Target, an ABM domain-containing protein from Actinomycetes (possibly one domain of the full protein): MSTERHIAIAQYRVKAGGEEKFKDVLRQHSATLRALGLITERPVEVFLGTERKLEGPFFVEIFEWAGGEEAVGLAHTHPQVTALWETIGELCEPRGGKPMFEFVGVAPLSLS

Starting binder, a nanobody (VHH): EVQLVESGGGLVQAGGSLRLSCVASGIDFSNAILAWYRQPPGNERDWVATIMRRSIKYADSVKGRFTVSRDNAKNTLYLQMNSLEPEDTATYYCWDELRNIWGQGTLVTVSS

The two are predicted to dock like this:
Amino acid sequence: MSTERHIAIAQYRVKAGGEEKFKDVLRQHSATLRALGLITERPVEVFLGTERKLEGPFFVEIFEWAGGEEAVGLAHTHPQVTALWETIGELCEPRGGKPMFEFVGVAPLSLS
Amino acid sequence: EVQLVESGGGLVQAGGSLRLSCVASGIDFSNAILAWYRQPPGNERDWVATIMRRSIKYADSVKGRFTVSRDNAKNTLYLQMNSLEPEDTATYYCWDELRNIWGQGTLVTVSS
């Protein structure tokens, strides 16, 4: 079924010039998800990154859903969260044929 | 559970019109961020248009010729394509930005 852990790696292709506004929105995003109990106590991590052969601001946000698929489903129907996602969409752009954002679900893997 | 199914593709003469539909199952479109992409034969996928609750964005190459709309009651996204050119020949894909789900595509062939 779902993995035991639902860590999301969110990738955002942010329009040039929108970086400061985008950082403000990400602060609201993580705070809102936490206040709604949708993410775990795992620290939310945010990175500025690069993409090979694509220019423009690229951000990565890593967080862990509380309860996995159920939490994801609740987020998609919550008016506060969906409003934040729409604001994020206004600040982002498709780039090189790739979407404005992409989400990758991962779980820890033990290599012991 | 969640599926996106495109339809309405076909063969059309240059200068003609065509309307594509994308029907979703398993979700409520009202909060969705939805897009059309296309992949010309032998080329990379290109962004066409994105519709959000409060805004619509178009690629420069289709602006003024294509119109995206949606009917949230029917969970259906539309792409009205007018003044078609041979360069519009592609497989057209529906995309849900927040769920990262592609449809299977519908082929549009524009002949001269």

Numbering is sequential along each chain, not by an antibody scheme. The site combines helical target residues (including H76, T82, W85, E86, G89 and E90), a loop (P94 to M100) and a strand (F101 to F103). Initially, the binder's CDR1 and CDR2 lie mainly against the helical part, framework W47 meets the loop, and CDR3 reaches target H76, W85 and the strand. All structures and binding outcomes are computational predictions, untested by experiment.

## Design 1

The binder with K57G is predicted to be a stronger hit than the starting design. In CDR2, K57 hydrogen-bonds to the backbone of target G89 and C92 but sits near the like-charged target K15. Glycine only grazes target P94 and M100, and the pose shifts: binder N31 gains a hydrogen bond to the target H76 backbone, and binder W47 gains packing on target G97 and K98. Relief of repulsion and crowding plausibly outweighs the lost bonds. K57G is carried forward.

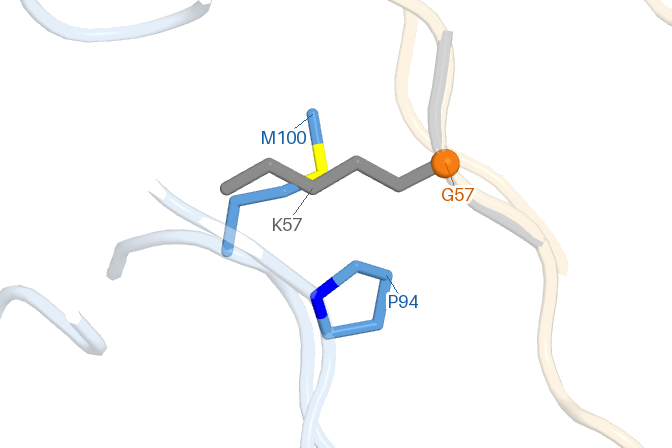
K57G near target P94 and M100, with the old binder overlaid on the new pose (old side chain gray, new orange, target residues blue). These views use one predicted model apiece and draw its polar contacts as dashes; the description keeps to bonds found in a majority of the models.

## Design 2

Predicted binding by the D28F/S30A/M52L/G57R variant trails that of the running best. Binder R57 recreates lysine's contacts, including the unfavorable approach to target K15. Binder L52 lies on target E86, G89 and E90, whereas methionine reached W85 and F101. In CDR1, F28 gains packing on target T77, and position 30 stays clear of the target. The returning positive charge is a likely, though not isolated, cause.

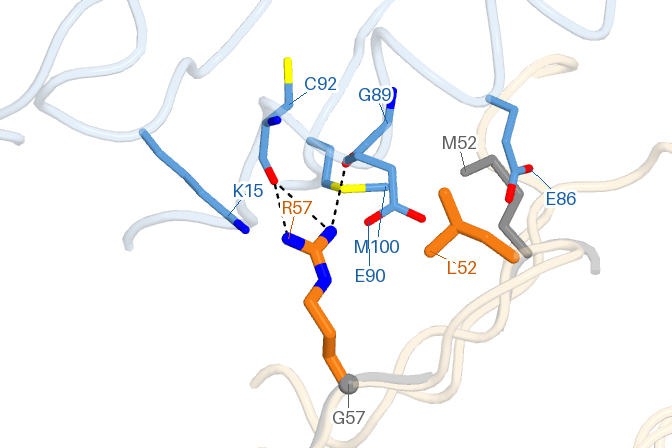
M52L/G57R with target K15, E86, G89, E90, C92 and M100, the old binder overlaid on the new pose.

## Design 3

With A32T/S55E/L98F/R99S, predicted binding moves downward. In CDR3, F98 keeps target H76 but loses leucine's packing on W85 and F103, while S99 gives up arginine's contact with H76. Binder E55 brings a negative charge close to target E90, and binder T32 makes no steady contact. Both lost packing and repulsion could contribute.

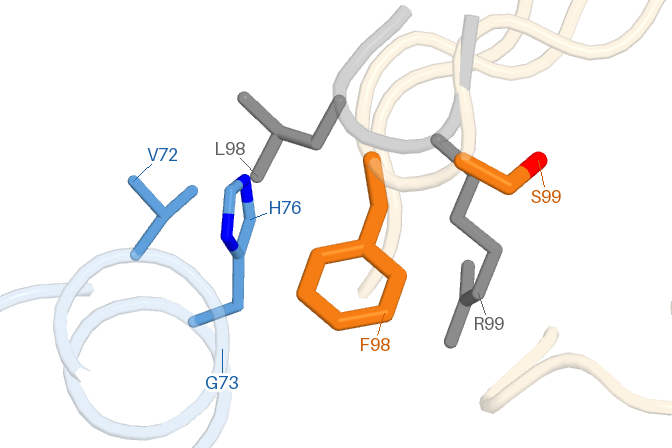
L98F/R99S with target V72, G73 and H76, the old binder overlaid on the new pose.

## Design 4

The binder with I33V is a comparable hit to the running best in the predictions. Both side chains at this CDR1 position pack on target F101, so isoleucine's extra carbon appears dispensable. I33 is retained.

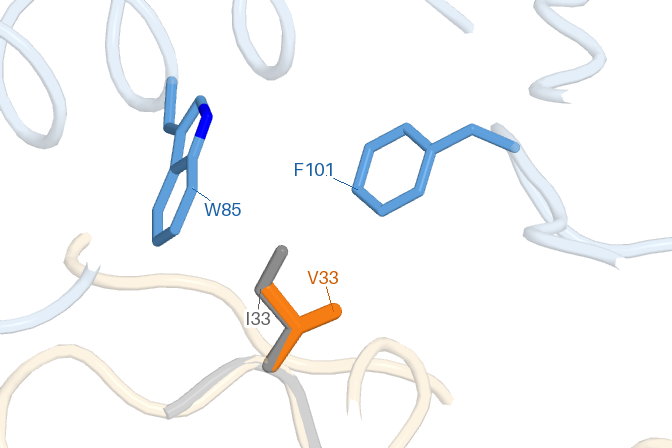
I33V beside target W85 and F101.

## Design 5

Predicted binding by the N31D/M52Y/G57D/E97R variant falls far below that of the running best. No reliable pose emerges, so the new contacts are unknown. The changes affect binder N31 on target H76 and T82, binder M52 on target W85, E86 and F101, the glycine at 57, and binder E97, which packs on the target strand and hydrogen-bonds to the F103 backbone. No single substitution can be blamed.

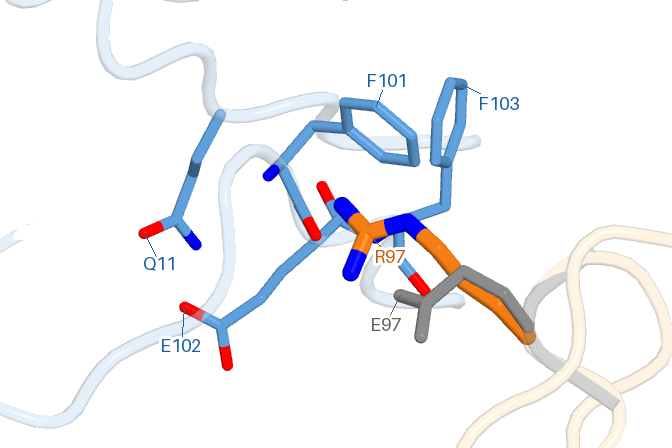
E97R with target Q11, F101, E102 and F103, the variant overlaid on the earlier pose.

## Design 6

For D28Y/R53H/L98W/R99E, the predicted direction of binding is downward. Binder W98 lies on target E69, V72, G73 and H76, away from W85 and F103, suggesting that it is too large for leucine's place. Binder E99 approaches the like-charged target E69. Binder H53 replaces a salt bridge to target E86 with simple packing, and Y28 adds packing on target T77.

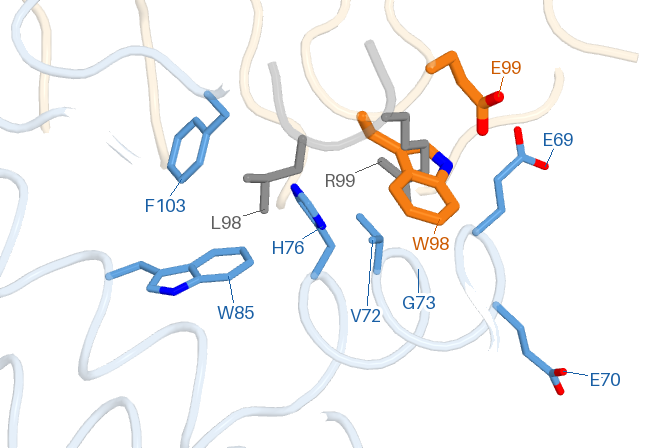
L98W/R99E with target E69, E70, V72, G73, H76, W85 and F103.

## Design 7

The binder with M52K/G57K/E97K/L98G is predicted to be a far weaker hit than the running best. Its placement cannot be modelled with confidence. Plausible liabilities include a charge where binder M52 met aromatic rings, the return of K57, charge reversal at binder E97, and removal of the leucine that packed on target H76, W85 and F103.

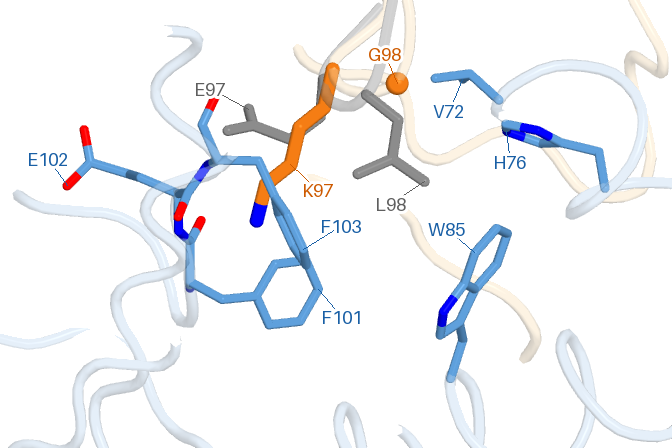
E97K/L98G with target V72, H76, W85, F101, E102 and F103, the variant overlaid on the earlier pose.

## Design 8

Computed binding by the L98E variant falls short of the running best. Glutamate packs on target H76 and hydrogen-bonds to it, but no longer contacts W85 or F103. This aromatic patch apparently favors a nonpolar side chain, and one hydrogen bond does not compensate.

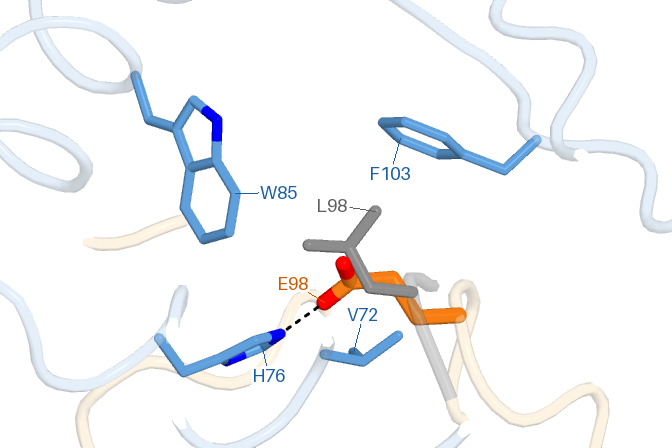
L98E with target V72, H76, W85 and F103.

## Design 9

A32F shifts predicted binding downward. Phenylalanine, like alanine, only brushes target H76. Meanwhile, binder N31 and E97 lose their hydrogen bonds to the backbone of target H76 and F103, respectively. The added bulk may disturb neighboring residues while contributing nothing itself.

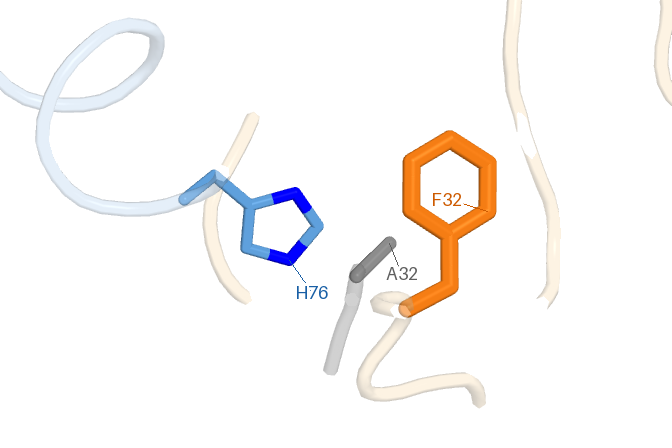
A32F near target H76.

## Design 10

The binder with Y58W is modelled as a hit on a par with the running best. Either ring at this CDR2 position makes only glancing contact with target P94, probably too peripheral to matter. Y58 is retained.

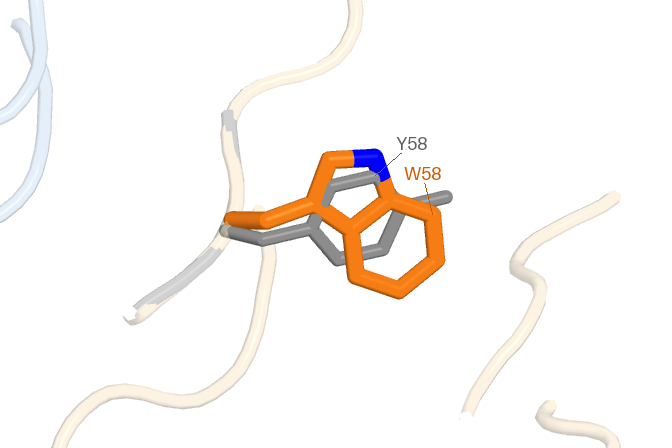
Y58W, with no target residue close enough to be drawn.

## Design 11

Predicted binding by the D28F/M52V/G57A/R99F variant resembles that of the running best. Binder V52 keeps target W85 and F101 while releasing E86, and binder A57 packs on target P94 and M100. Binder F28 rests on target H76 and T77, and F99 trades a hydrogen bond for packing on target E69, V72 and H76. The extra nonpolar contact brings no net benefit, and the set is not kept.

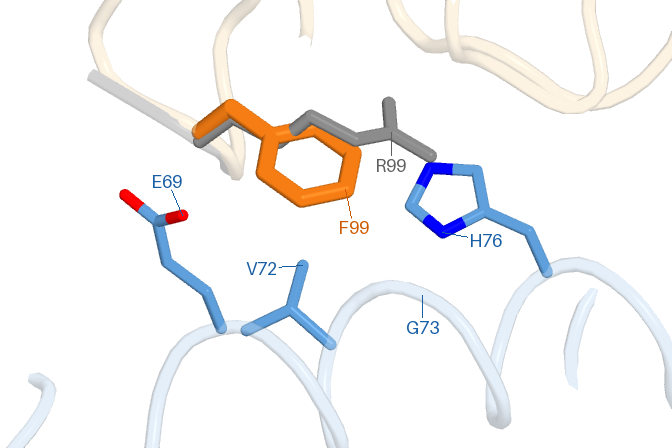
R99F with target E69, V72, G73 and H76.

## Design 12

With I33L/E97K/L98Y/R99S, predicted binding drops steeply. No dependable pose is found. The replaced residues contacted target F101 (binder I33), the strand (E97), the aromatic patch (L98) and H76 (R99). As in designs 5 and 7, binder position 97 becomes positive, which makes that reversal a suspect, although other substitutions always accompany it.

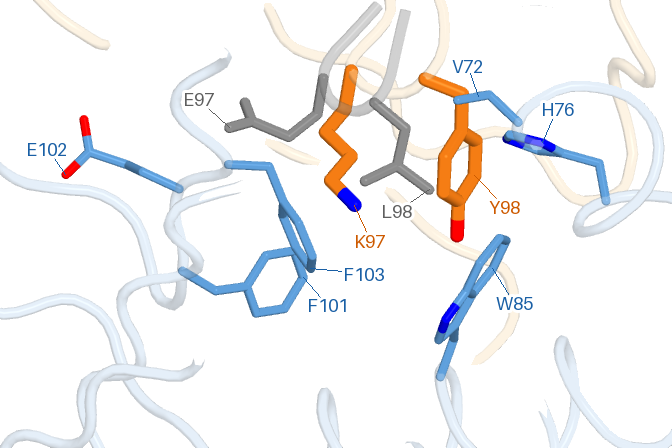
L98Y/E97K with target V72, H76, W85, F101, E102 and F103, the variant overlaid on the earlier pose.

## Design 13

The binder with S55A is expected to be a comparable hit to the running best. Alanine packs on target G89 as serine does, so this CDR2 hydroxyl seems unnecessary. Binder N100 loses its hydrogen bond to the target F103 backbone without evident net cost. The running best is unchanged.

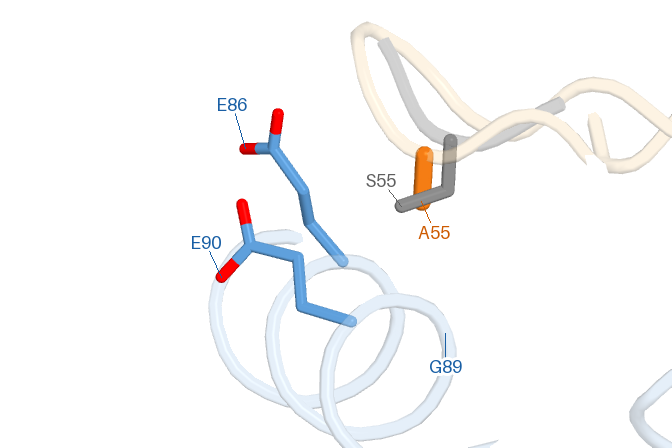
S55A with target E86, G89 and E90.

## Design 14

Modelled binding by the R99F variant is similar to that of the running best. Arginine packs on target H76 and hydrogen-bonds to it, whereas phenylalanine spreads over target E69, V72, G73 and H76. Broader packing seems to offset the lost bond. R99 is retained.

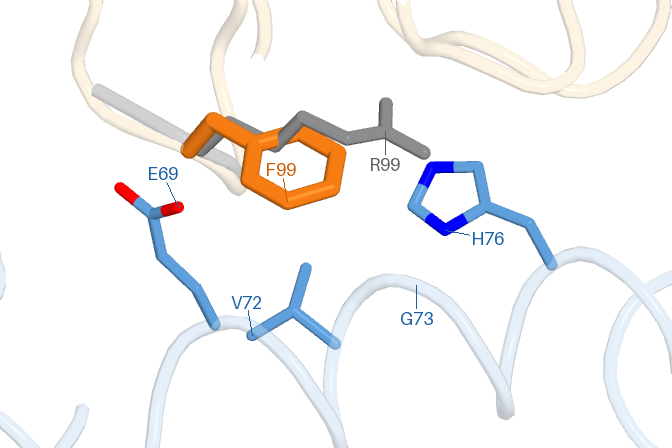
R99F against target E69, V72, G73 and H76.

## Design 15

For R99K, the predicted change in binding is downward. Lysine keeps the charge but leaves target H76 and only skims G73. Together with design 14, this suggests that binder position 99 benefits from a flat group against H76, whether guanidinium or phenyl, more than from positive charge.

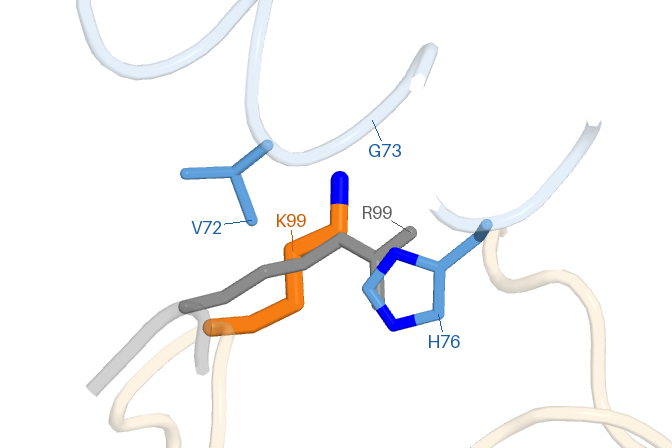
R99K with target V72, G73 and H76.

## Design 16

The binder with L98F is predicted to be a weaker hit than the running best. Phenylalanine keeps target H76, W85 and F103 and adds W65 and V72. However, binder R99 loses its packing on target H76, and binder N100 its bond to the F103 backbone. The larger ring may displace the adjoining part of CDR3, so fit appears to matter more than extent of contact.

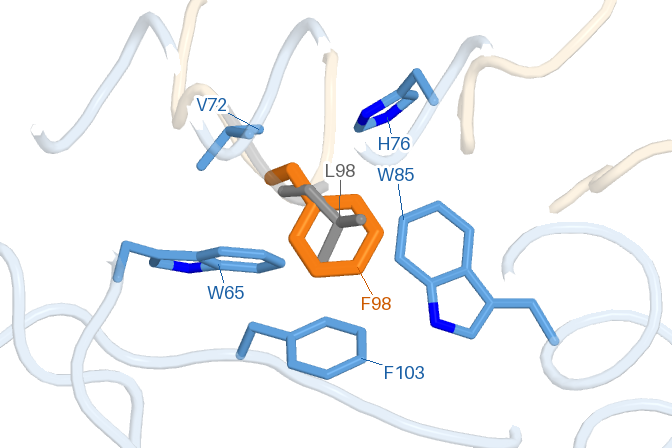
L98F with target W65, V72, H76, W85 and F103.

## Design 17

Predicted binding by the T50G/R53I/R99K/N100I variant trails that of the running best. Binder G50 loses threonine's packing on target M100, and binder I53 exchanges the salt bridge with target E86 for packing on W85 and E86. Binder I100 packs on target F103 in place of hydrogen bonds to the F103 and G105 backbone. K99 again leaves target H76, and since R99K alone is unfavorable, the other substitutions cannot be judged.

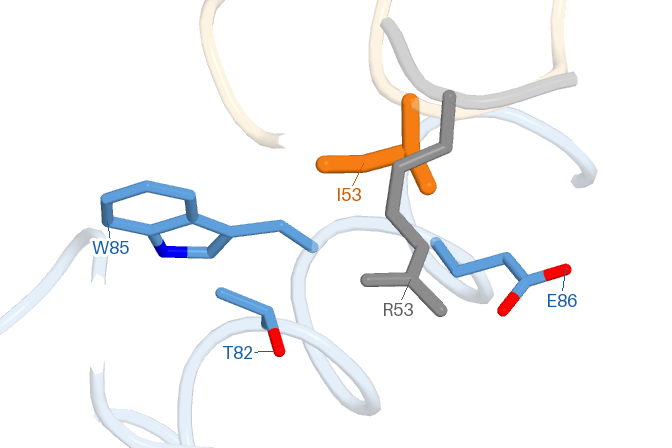
R53I with target T82, W85 and E86.

## Design 18

With M52V/R53G/S55V/N100G, predicted binding moves upward. Binder V52 packs on target W85 and F101, and V55 extends serine's contact with target G89 to E90. Binder G53 gives up the salt bridge to target E86, although neighboring R54 forms one in this design. Binder G100 has no steady contact. Compact valines may suit the helix surface while the glycines let the loops settle, but no substitution is isolated. All four are carried forward.

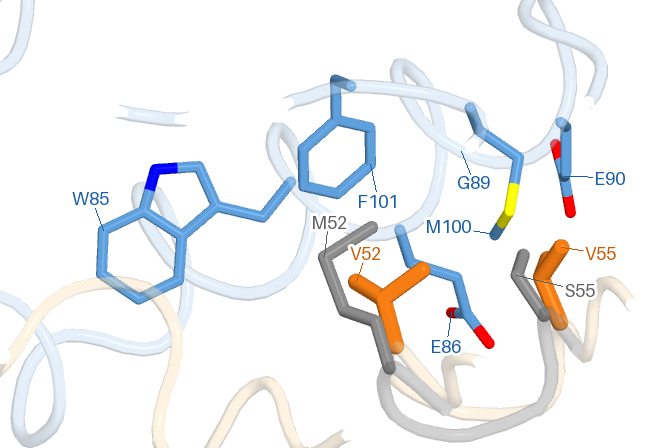
M52V/S55V with target W85, E86, G89, E90, M100 and F101.

## Design 19

The binder with R99F is a comparable hit, as predicted, to the updated running best. Arginine here packs on target H76, and phenylalanine covers V72, G73 and H76. Again, either flat group seems to serve, and R99 is retained.

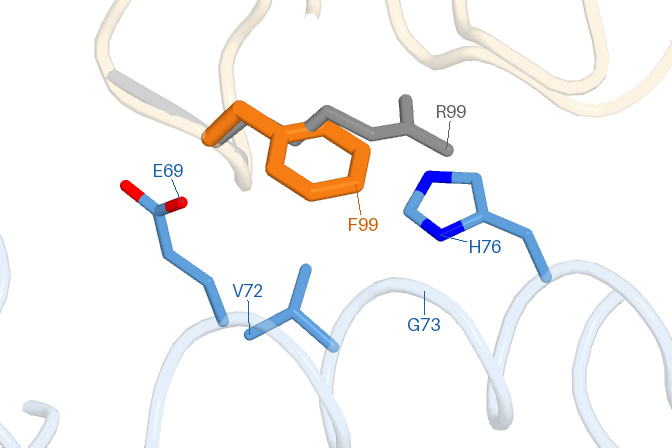
R99F beside target E69, V72, G73 and H76.

## Final design and target preferences

The best overall is design 18, which carries M52V/R53G/S55V/K57G/N100G relative to the start. Its modelled interface is confident, and its predicted binding is far better than that of the starting design.

Final sequence: EVQLVESGGGLVQAGGSLRLSCVASGIDFSNAILAWYRQPPGNERDWVATIVGRVIGYADSVKGRFTVSRDNAKNTLYLQMNSLEPEDTATYYCWDELRGIWGQGTLVTVSS

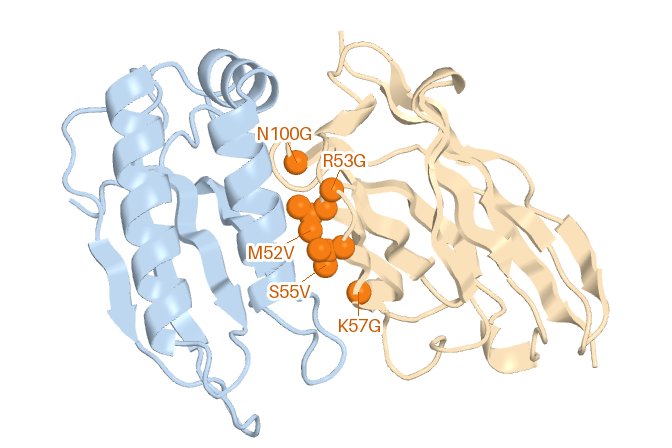
The final complex, with the target pale blue, the binder pale orange and side chains that differ from the start shown as orange spheres.

The predictions favor moderately sized aliphatic side chains against the target's aromatic residues. Binder L98 fits against target H76, W85 and F103, where neither glutamate nor phenylalanine does as well. Valine at binder 52 and isoleucine or valine at 33 pack on target F101, with V52 and I33 also covering W85.

Around this core, binder N31 and E97 hydrogen-bond to the backbone of target H76 and F103, and arginine or phenylalanine at binder 99 rests on H76. Binder R54 pairs with target E86, V55 lies on target G89 and E90, and binder W47 and T50 cover the target loop. Binder 57 is best kept small, and glycine is accommodated at 53 and 100 in the final combination.

The predictions disfavor a long positive side chain at binder 57 near target K15, bulk at 32 or 98, and lysine at 99. On evidence from combined substitutions only, they also argue against a positive charge at binder 97 and against acidic residues at 55 and 99, which face target E90 and E69.